The binder, a nanobody, covers a patch of helices and loops on a tomato LOB domain-containing protein, where hydrophobic side chains lie among polar ones. All structures and outcomes here are computed, not measured, and real binding may differ.

Target: MNDAGARGKCATCKYQRKRCQENCPLAQFFPSNKFEDFQNVSRLYKVSTIIEMLNTVADNEKMAKMVETLILEAKIRSENPVYGSIAIQNKLKLQIEETMKEIDLVRKTTDYFKEL

Starting nanobody: QVQLQESGGGLVQAGGSLRLSCKASGISVSRLRMTWYRQAPGKERELVALIIPTGGTNTVDSVKGRFTISRDNVQNTVYLEMNNLKPEDTAVYYCNAISFEELESYWGQGTQVTVSS

Folding the sequences together gives this model.
Amino acid sequence: MNDAGARGKCATCKYQRKRCQENCPLAQFFPSNKFEDFQNVSRLYKVSTIIEMLNTVADNEKMAKMVETLILEAKIRSENPVYGSIAIQNKLKLQIEETMKEIDLVRKTTDYFKEL
Amino acid sequence: QVQLQESGGGLVQAGGSLRLSCKASGISVSRLRMTWYRQAPGKERELVALIIPTGGTNTVDSVKGRFTISRDNVQNTVYLEMNNLKPEDTAVYYCNAISFEELESYWGQGTQVTVSS
């Protein structure tokens, strides 16, 4: 059975009281020095839900950004419980921005044909 | 024990096609984040394409339109279909798998692809 060795248990494995394998894929996102960050995230989402979220992202850079966003959201909610989730707010903002780009393209195309 | 075995590499002329296979044992590929990497001599290993458990895929821009990643859950195998091959595609191709459920990751031993001009 492989252990984390000198790296130490990642925050997720420490939280779950599990042995942390040297090839643990969560260690890069929740290293041992981010235990408080992981505790904050786990108050919002079960570990199984965090795993499902990771499994929805087909882009390694976006996956890292999603984790950063989850940590930030959880910290804000831990420090300011009356505020909403930054991750949810950011997702909606991105959806609005994408929709606005599509609307703008349609409007420009329509304006072109009106001038003909 | 989870194992990954690549196959399907070989020598092909520019413009040709190959299909690489990554057969998994010990776990279902439907539960894995599967990635094809490649490493040319003297260069760093680079991501080529990936497929996630939900079926979503991503392919790096330099091979987009030429390479397609796919999965066969019955054969427990992930494929990389490579078309219009170029000499710069010459590399050892590696299969990587991540199981977030098991908190482990795995590598195959690689298969050589050589594209001659």

Numbering runs sequentially along each chain, without an antibody scheme. Swapped residues are the binder's, and the partners they touch are the target's. Each step is compared with the current lead, initially the starting design.

Q: Ile52, in CDR2, rests against the target's Thr56, Val57 and Ala58. True or false: Ile52Lys would favor binding.

A: False; it is predicted to disfavor binding strongly. No reliable bound arrangement emerges. A long, charged lysine probably suits this largely nonpolar contact poorly.

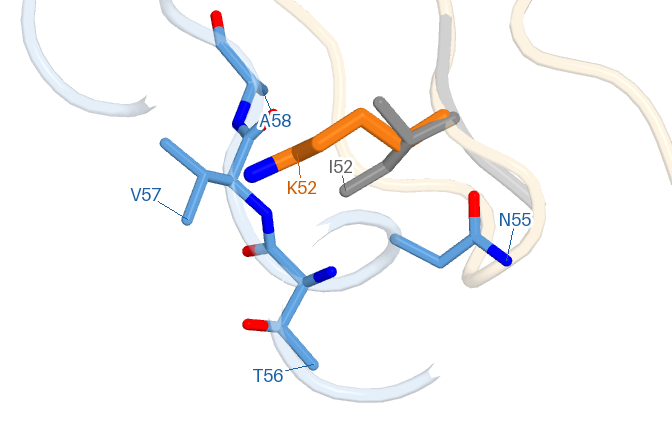
Ile52Lys near Thr56, Val57 and Ala58, with the old side chain gray, the new one orange and target residues blue. Only one of the repeated predictions is pictured each time, with dashes for its possible hydrogen bonds; the text follows the consensus of the predictions, so the two can differ.

Q: Phe100, in CDR3, nestles among the target's Pro25, Leu26, Ile51, Leu54 and Met63. Rate Phe100Asn: helps, hurts, or neutral?

A: It hurts, by prediction. The binder's placement becomes uncertain, likely because a small, polar amide cannot replace a ring in this hydrophobic pocket.

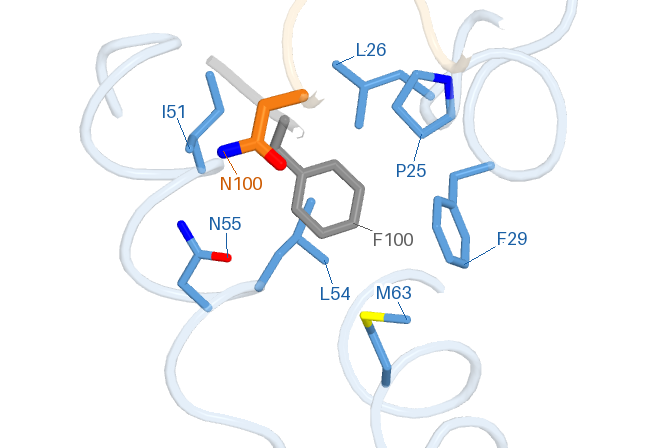
Phe100Asn among Pro25, Leu26, Ile51, Leu54 and Met63.

Q: In CDR3, Ser99 grazes Pro25 and Leu103 leans on Leu26. Does the Ser99Asp/Leu103Val variant enhance binding?

A: No, it reduces predicted binding. Asp99 finds no lasting partner, while Val103 meets both Pro25 and Leu26. The added charge may be costly, but this step cannot separate the swaps.

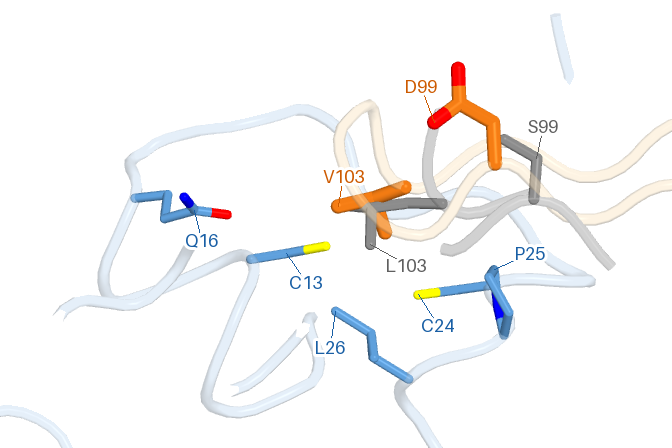
Ser99Asp/Leu103Val, with Cys24, Pro25 and Leu26.

Q: In the same loop, Glu101 brushes Ile51 and Glu104 lies against Gln21. Would Glu101Tyr/Glu104Gly be an affinity-maturing change?

A: No, predicted affinity stays about flat. Tyr101 settles against Ile51 and hydrogen-bonds to Asn55, but Gly104 only skims Asn23 and Pro25, and the binder's Ser105 loses a hydrogen bond to Asn23's backbone. Gains and losses may cancel. The starting design remains the current lead.

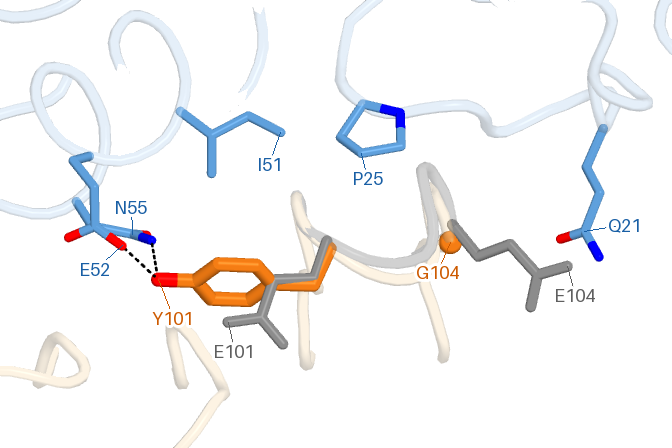
Glu101Tyr/Glu104Gly, with Gln21, Pro25, Ile51 and Asn55.

Q: Glu102 in CDR3 has no consistent partner, and Glu104 contacts Gln21. True or false: Glu102Ala/Glu104Ala would favor binding.

A: True, in the model, and this becomes the current lead. Ala102 also lacks a partner, and Ala104 just brushes Gln21 and Pro25, so contacts do not explain the gain. Shedding negative charge may help, though neither swap can be credited alone.

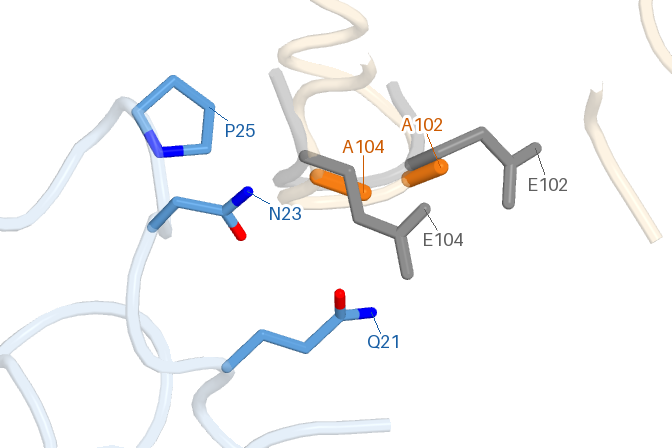
Glu102Ala/Glu104Ala, with Gln21, Asn23 and Pro25.

Q: Ser105, in CDR3, hydrogen-bonds with Asn23 through its own backbone and to the target's backbone. Rate Ser105Asn: helps, hurts, or neutral?

A: It is predicted to help, and joins the current lead. Asn105 keeps those bonds and also presses against Asn23. The larger amide plausibly adds contact while preserving the polar pairing.

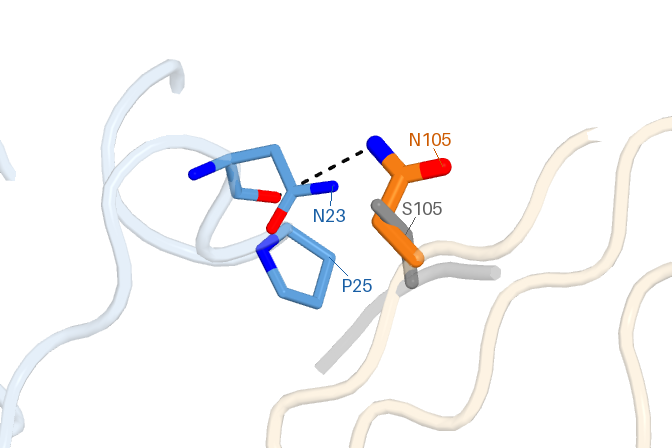
Ser105Asn beside Asn23 and Pro25.

Q: Ile52 still sits against the stretch from Thr56 to Ala58. Does Ile52Tyr enhance binding?

A: No, modelled binding falls sharply. The complex has no dependable geometry. Tyrosine's ring may be too bulky where CDR2 meets the target so closely.

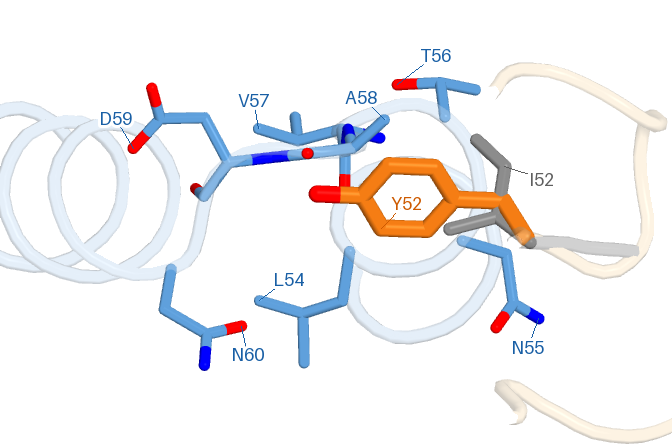
Ile52Tyr near Thr56, Val57 and Ala58.

Q: In the current lead, Phe100 reaches Phe29 as well as its earlier pocket partners. Would Phe100His mature affinity?

A: No, it severely erodes expected affinity. The model cannot place the binder with confidence. Histidine keeps a ring, but a smaller, more polar one, which suggests that aromaticity alone is not enough.

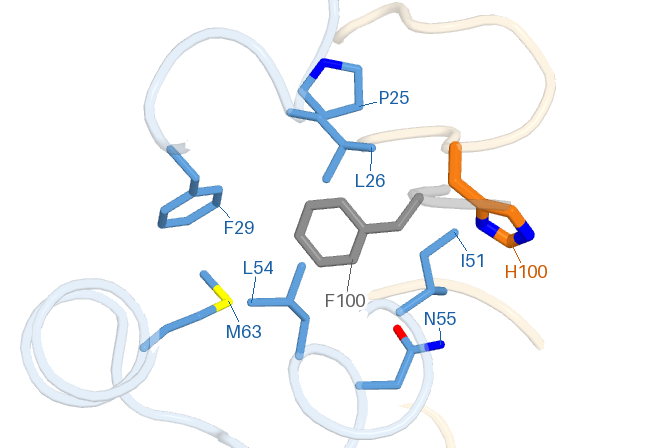
Phe100His among Leu26, Phe29, Ile51, Leu54 and Met63.

Q: Arg33, in CDR1, hydrogen-bonds to Asn60 and the Val57 backbone and lies along Met63. True or false: Arg33Leu would favor binding.

A: False; the prediction is much worse, with no clear docking position. Leucine offers hydrocarbon, but presumably misses arginine's reach and hydrogen-bond donors.

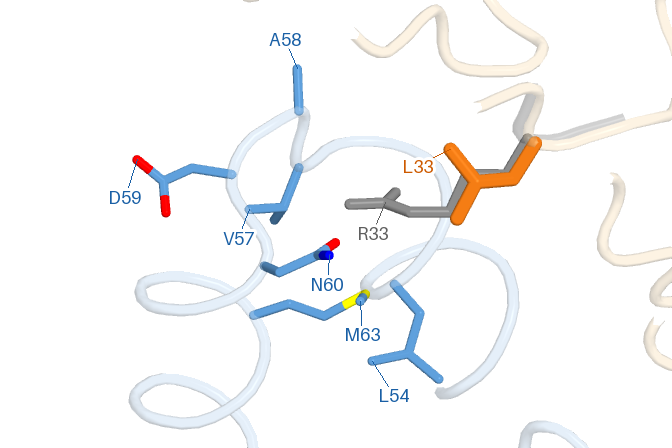
Arg33Leu near Val57, Asn60 and Met63.

Q: Ser99 makes only glancing contact with Pro25. Rate Ser99Asp, now on its own: helps, hurts, or neutral?

A: It hurts predicted binding badly. Asp99 still grazes Pro25, but the binder's Glu101 loses the contact with Ile51 and the hydrogen bond to Asn55 that it has in the current lead. The charge may unsettle CDR3, so even a residue at the margin can matter.

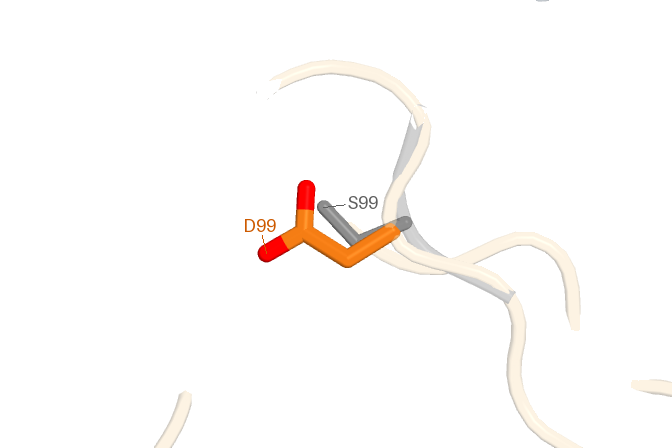
Ser99Asp, with no target residue close enough to be drawn.

Q: The binder's Asn58, in CDR2, touches the target's Ala58 and hydrogen-bonds to its backbone and to Asp59. Does Asn58Ala enhance binding?

A: No, it greatly reduces computed binding. The new alanine scarcely reaches the target's Ala58 and cannot make the amide's bonds. The binder's Arg33 picks up a bond to that residue's backbone, apparently too little to compensate.

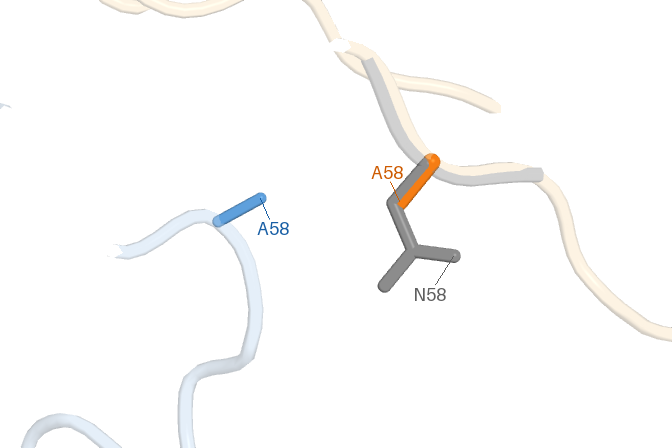
Asn58Ala opposite the target's Ala58.

Q: Leu50, in CDR2, rests on Ala58, while Phe100 occupies the hydrophobic pocket. Would Leu50Glu/Phe100Leu mature affinity?

A: No, predicted affinity drops steeply. Glu50 still meets Ala58, but Leu100 no longer reaches Phe29 or Met63. The binder's Arg33 trades Asn60 for Asn55 and the Leu54 backbone, its Thr54 bonds to the Asn55 backbone, and its Asn58 lets go of Ala58. An underfilled pocket, the new charge, or both could cause this rearrangement.

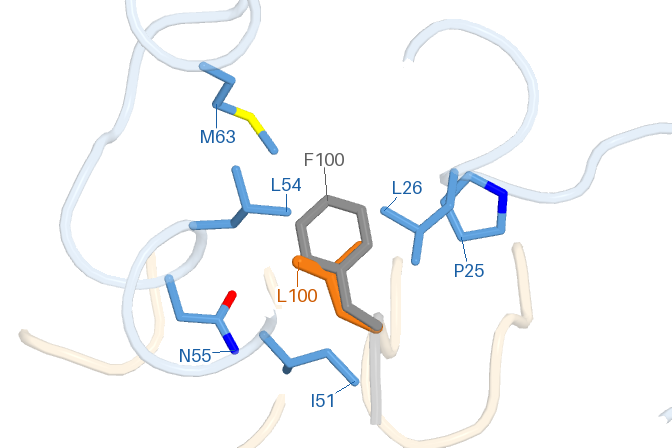
Phe100Leu among Pro25, Leu26, Ile51 and Leu54.

Q: Asn105 lies against Asn23 and hydrogen-bonds with it. True or false: Asn105Ala would favor binding.

A: False; it is expected to disfavor binding. Ala105 keeps the contact and the bond from its own backbone, but the bond to Asn23's backbone disappears. Serine and asparagine both support that bond, so a polar side chain seems useful here.

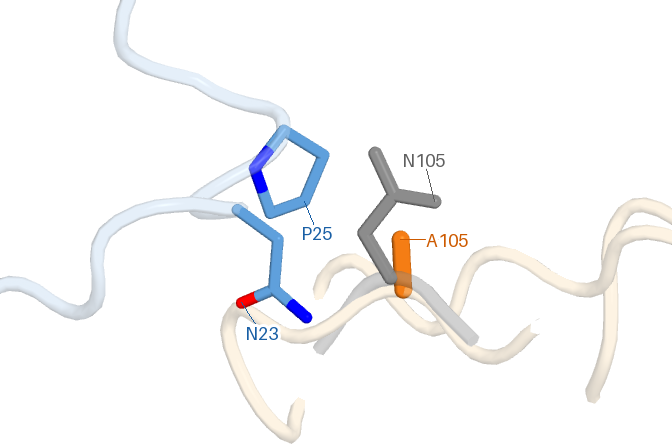
Asn105Ala beside Asn23 and Pro25.

Q: Arg33 engages Val57, Asn60 and Met63, and Phe100 spans the pocket from Pro25 to Met63. Rate Arg33Tyr/Phe100Val: helps, hurts, or neutral?

A: It hurts heavily in the prediction, leaving no trustworthy complex. Tyrosine lacks arginine's charged, flexible tip, and valine is much smaller than phenylalanine. Either could be responsible.

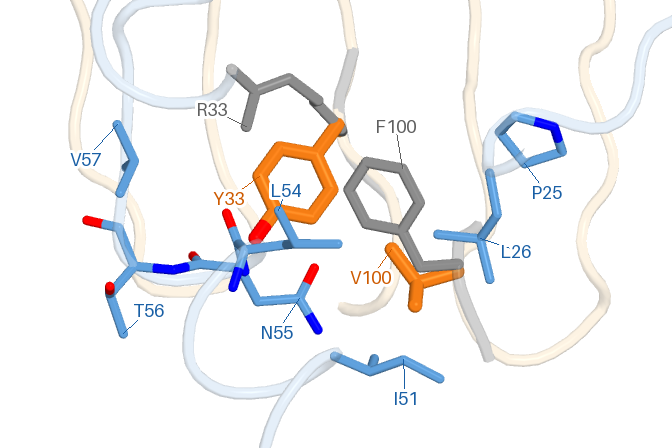
Arg33Tyr/Phe100Val, with Pro25, Leu26, Leu54 and Val57.

Q: Consider Ile52 again, with its partners Thr56, Val57 and Ala58. Does Ile52Phe enhance binding?

A: No, predicted binding is far weaker, and the binder's position is unresolved. Phenylalanine is hydrophobic and lacks tyrosine's hydroxyl, so shape probably matters here: lysine and both rings all extend farther than isoleucine.

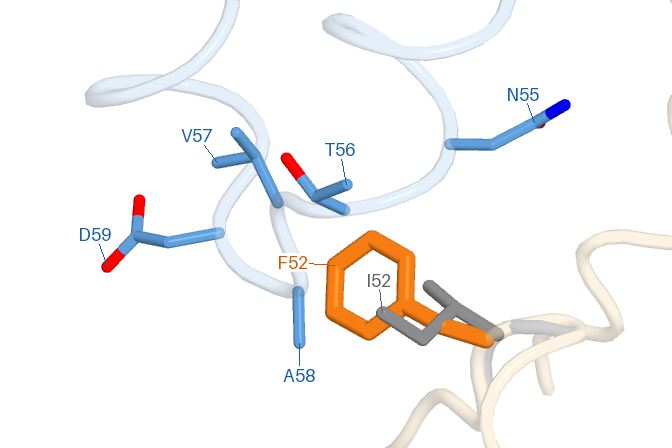
Ile52Phe near Thr56, Val57 and Ala58.

Q: Leu103, in CDR3, leans on Leu26. Would Leu103Ala mature affinity?

A: Yes, it matures predicted affinity and enters the current lead. Ala103 lightly touches Cys13, Gln21, Cys24, Pro25 and Leu26. A smaller side chain may let the loop settle more comfortably. The earlier valine came with Ser99Asp, which is unfavorable alone, so it does not contradict this reading.

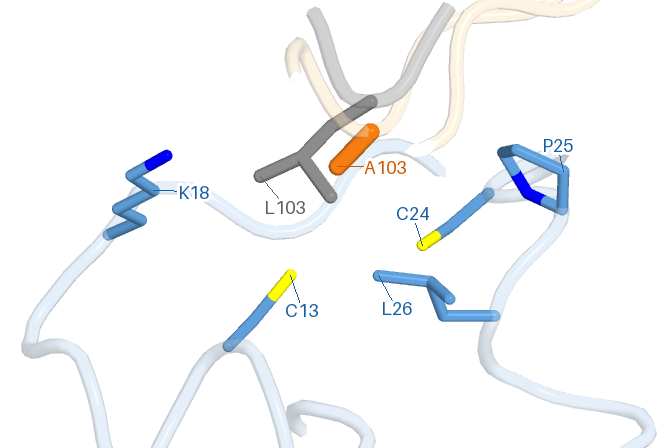
Leu103Ala near Cys13, Cys24, Pro25 and Leu26.

Q: Arg33 retains its bonds to Val57 and Asn60 and its contact with Met63. True or false: Arg33Asn would favor binding.

A: False; modelled binding suffers greatly, and no convincing fit is found. Asparagine can donate hydrogen bonds, but it is uncharged and probably too short to bridge these partners.

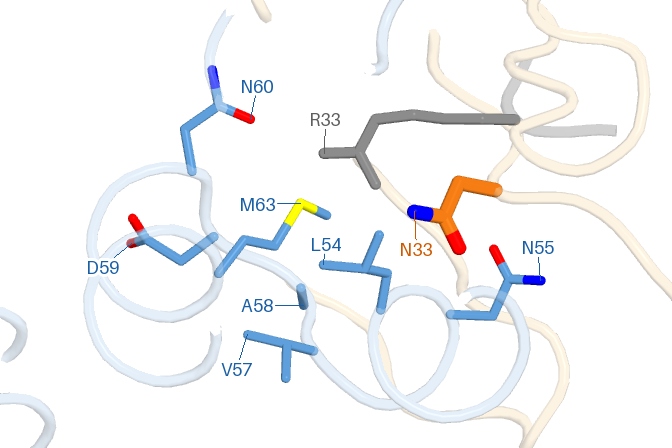
Arg33Asn near Val57, Asn60 and Met63.

Q: Ile98, in CDR3, sits against Pro25. Rate Ile98Asn: helps, hurts, or neutral?

A: It is predicted to hurt a great deal. Asn98 still meets Pro25, but the binder's Arg33 exchanges its Asn60 bond for one to the Leu54 backbone. An amide is likely a poor partner for proline's nonpolar ring, and the binder may shift in response.

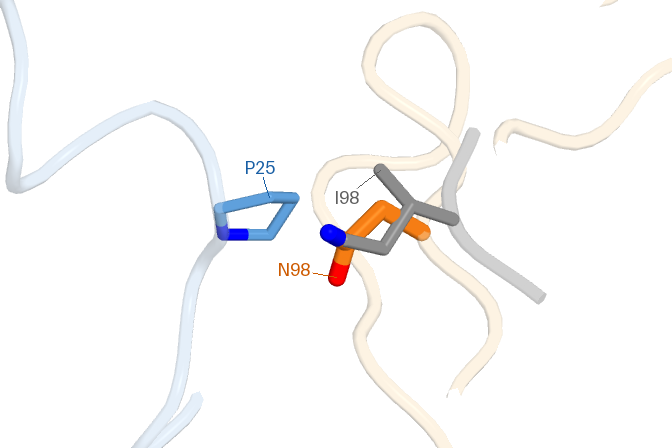
Ile98Asn beside Pro25.

The best design overall carries Glu102Ala/Leu103Ala/Glu104Ala/Ser105Asn, all in CDR3. It is predicted to bind far better than the start, with a confidently modelled interface.

Final nanobody: QVQLQESGGGLVQAGGSLRLSCKASGISVSRLRMTWYRQAPGKERELVALIIPTGGTNTVDSVKGRFTISRDNVQNTVYLEMNNLKPEDTAVYYCNAISFEAAANYWGQGTQVTVSS

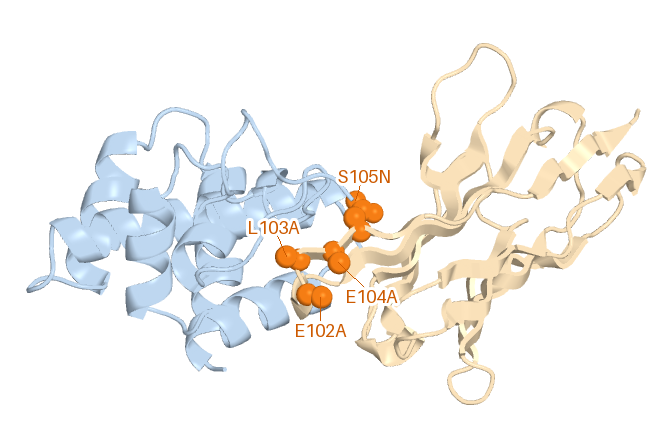
The final complex, with the target pale blue, the binder pale orange and the changed side chains as orange spheres.

What does this target want from a binder? The predictions favor a large nonpolar ring, Phe100, in the pocket formed by the target's Pro25, Leu26, Phe29, Ile51, Leu54 and Met63, with hydrophobic Ile98 against Pro25. Along the target's stretch from Thr56 to Asn60, they favor compact, branched Ile52 and the hydrogen bonds of the binder's long Arg33 and amide-bearing Asn58. In CDR3, they favor small, neutral residues at 102 to 104, followed by Asn105 paired with the target's Asn23. They argue against smaller or more polar residues at 100, rings or lysine at 52, shorter side chains at 33, a polar residue at 98, aspartate at 99, and alanine at 58 or 105.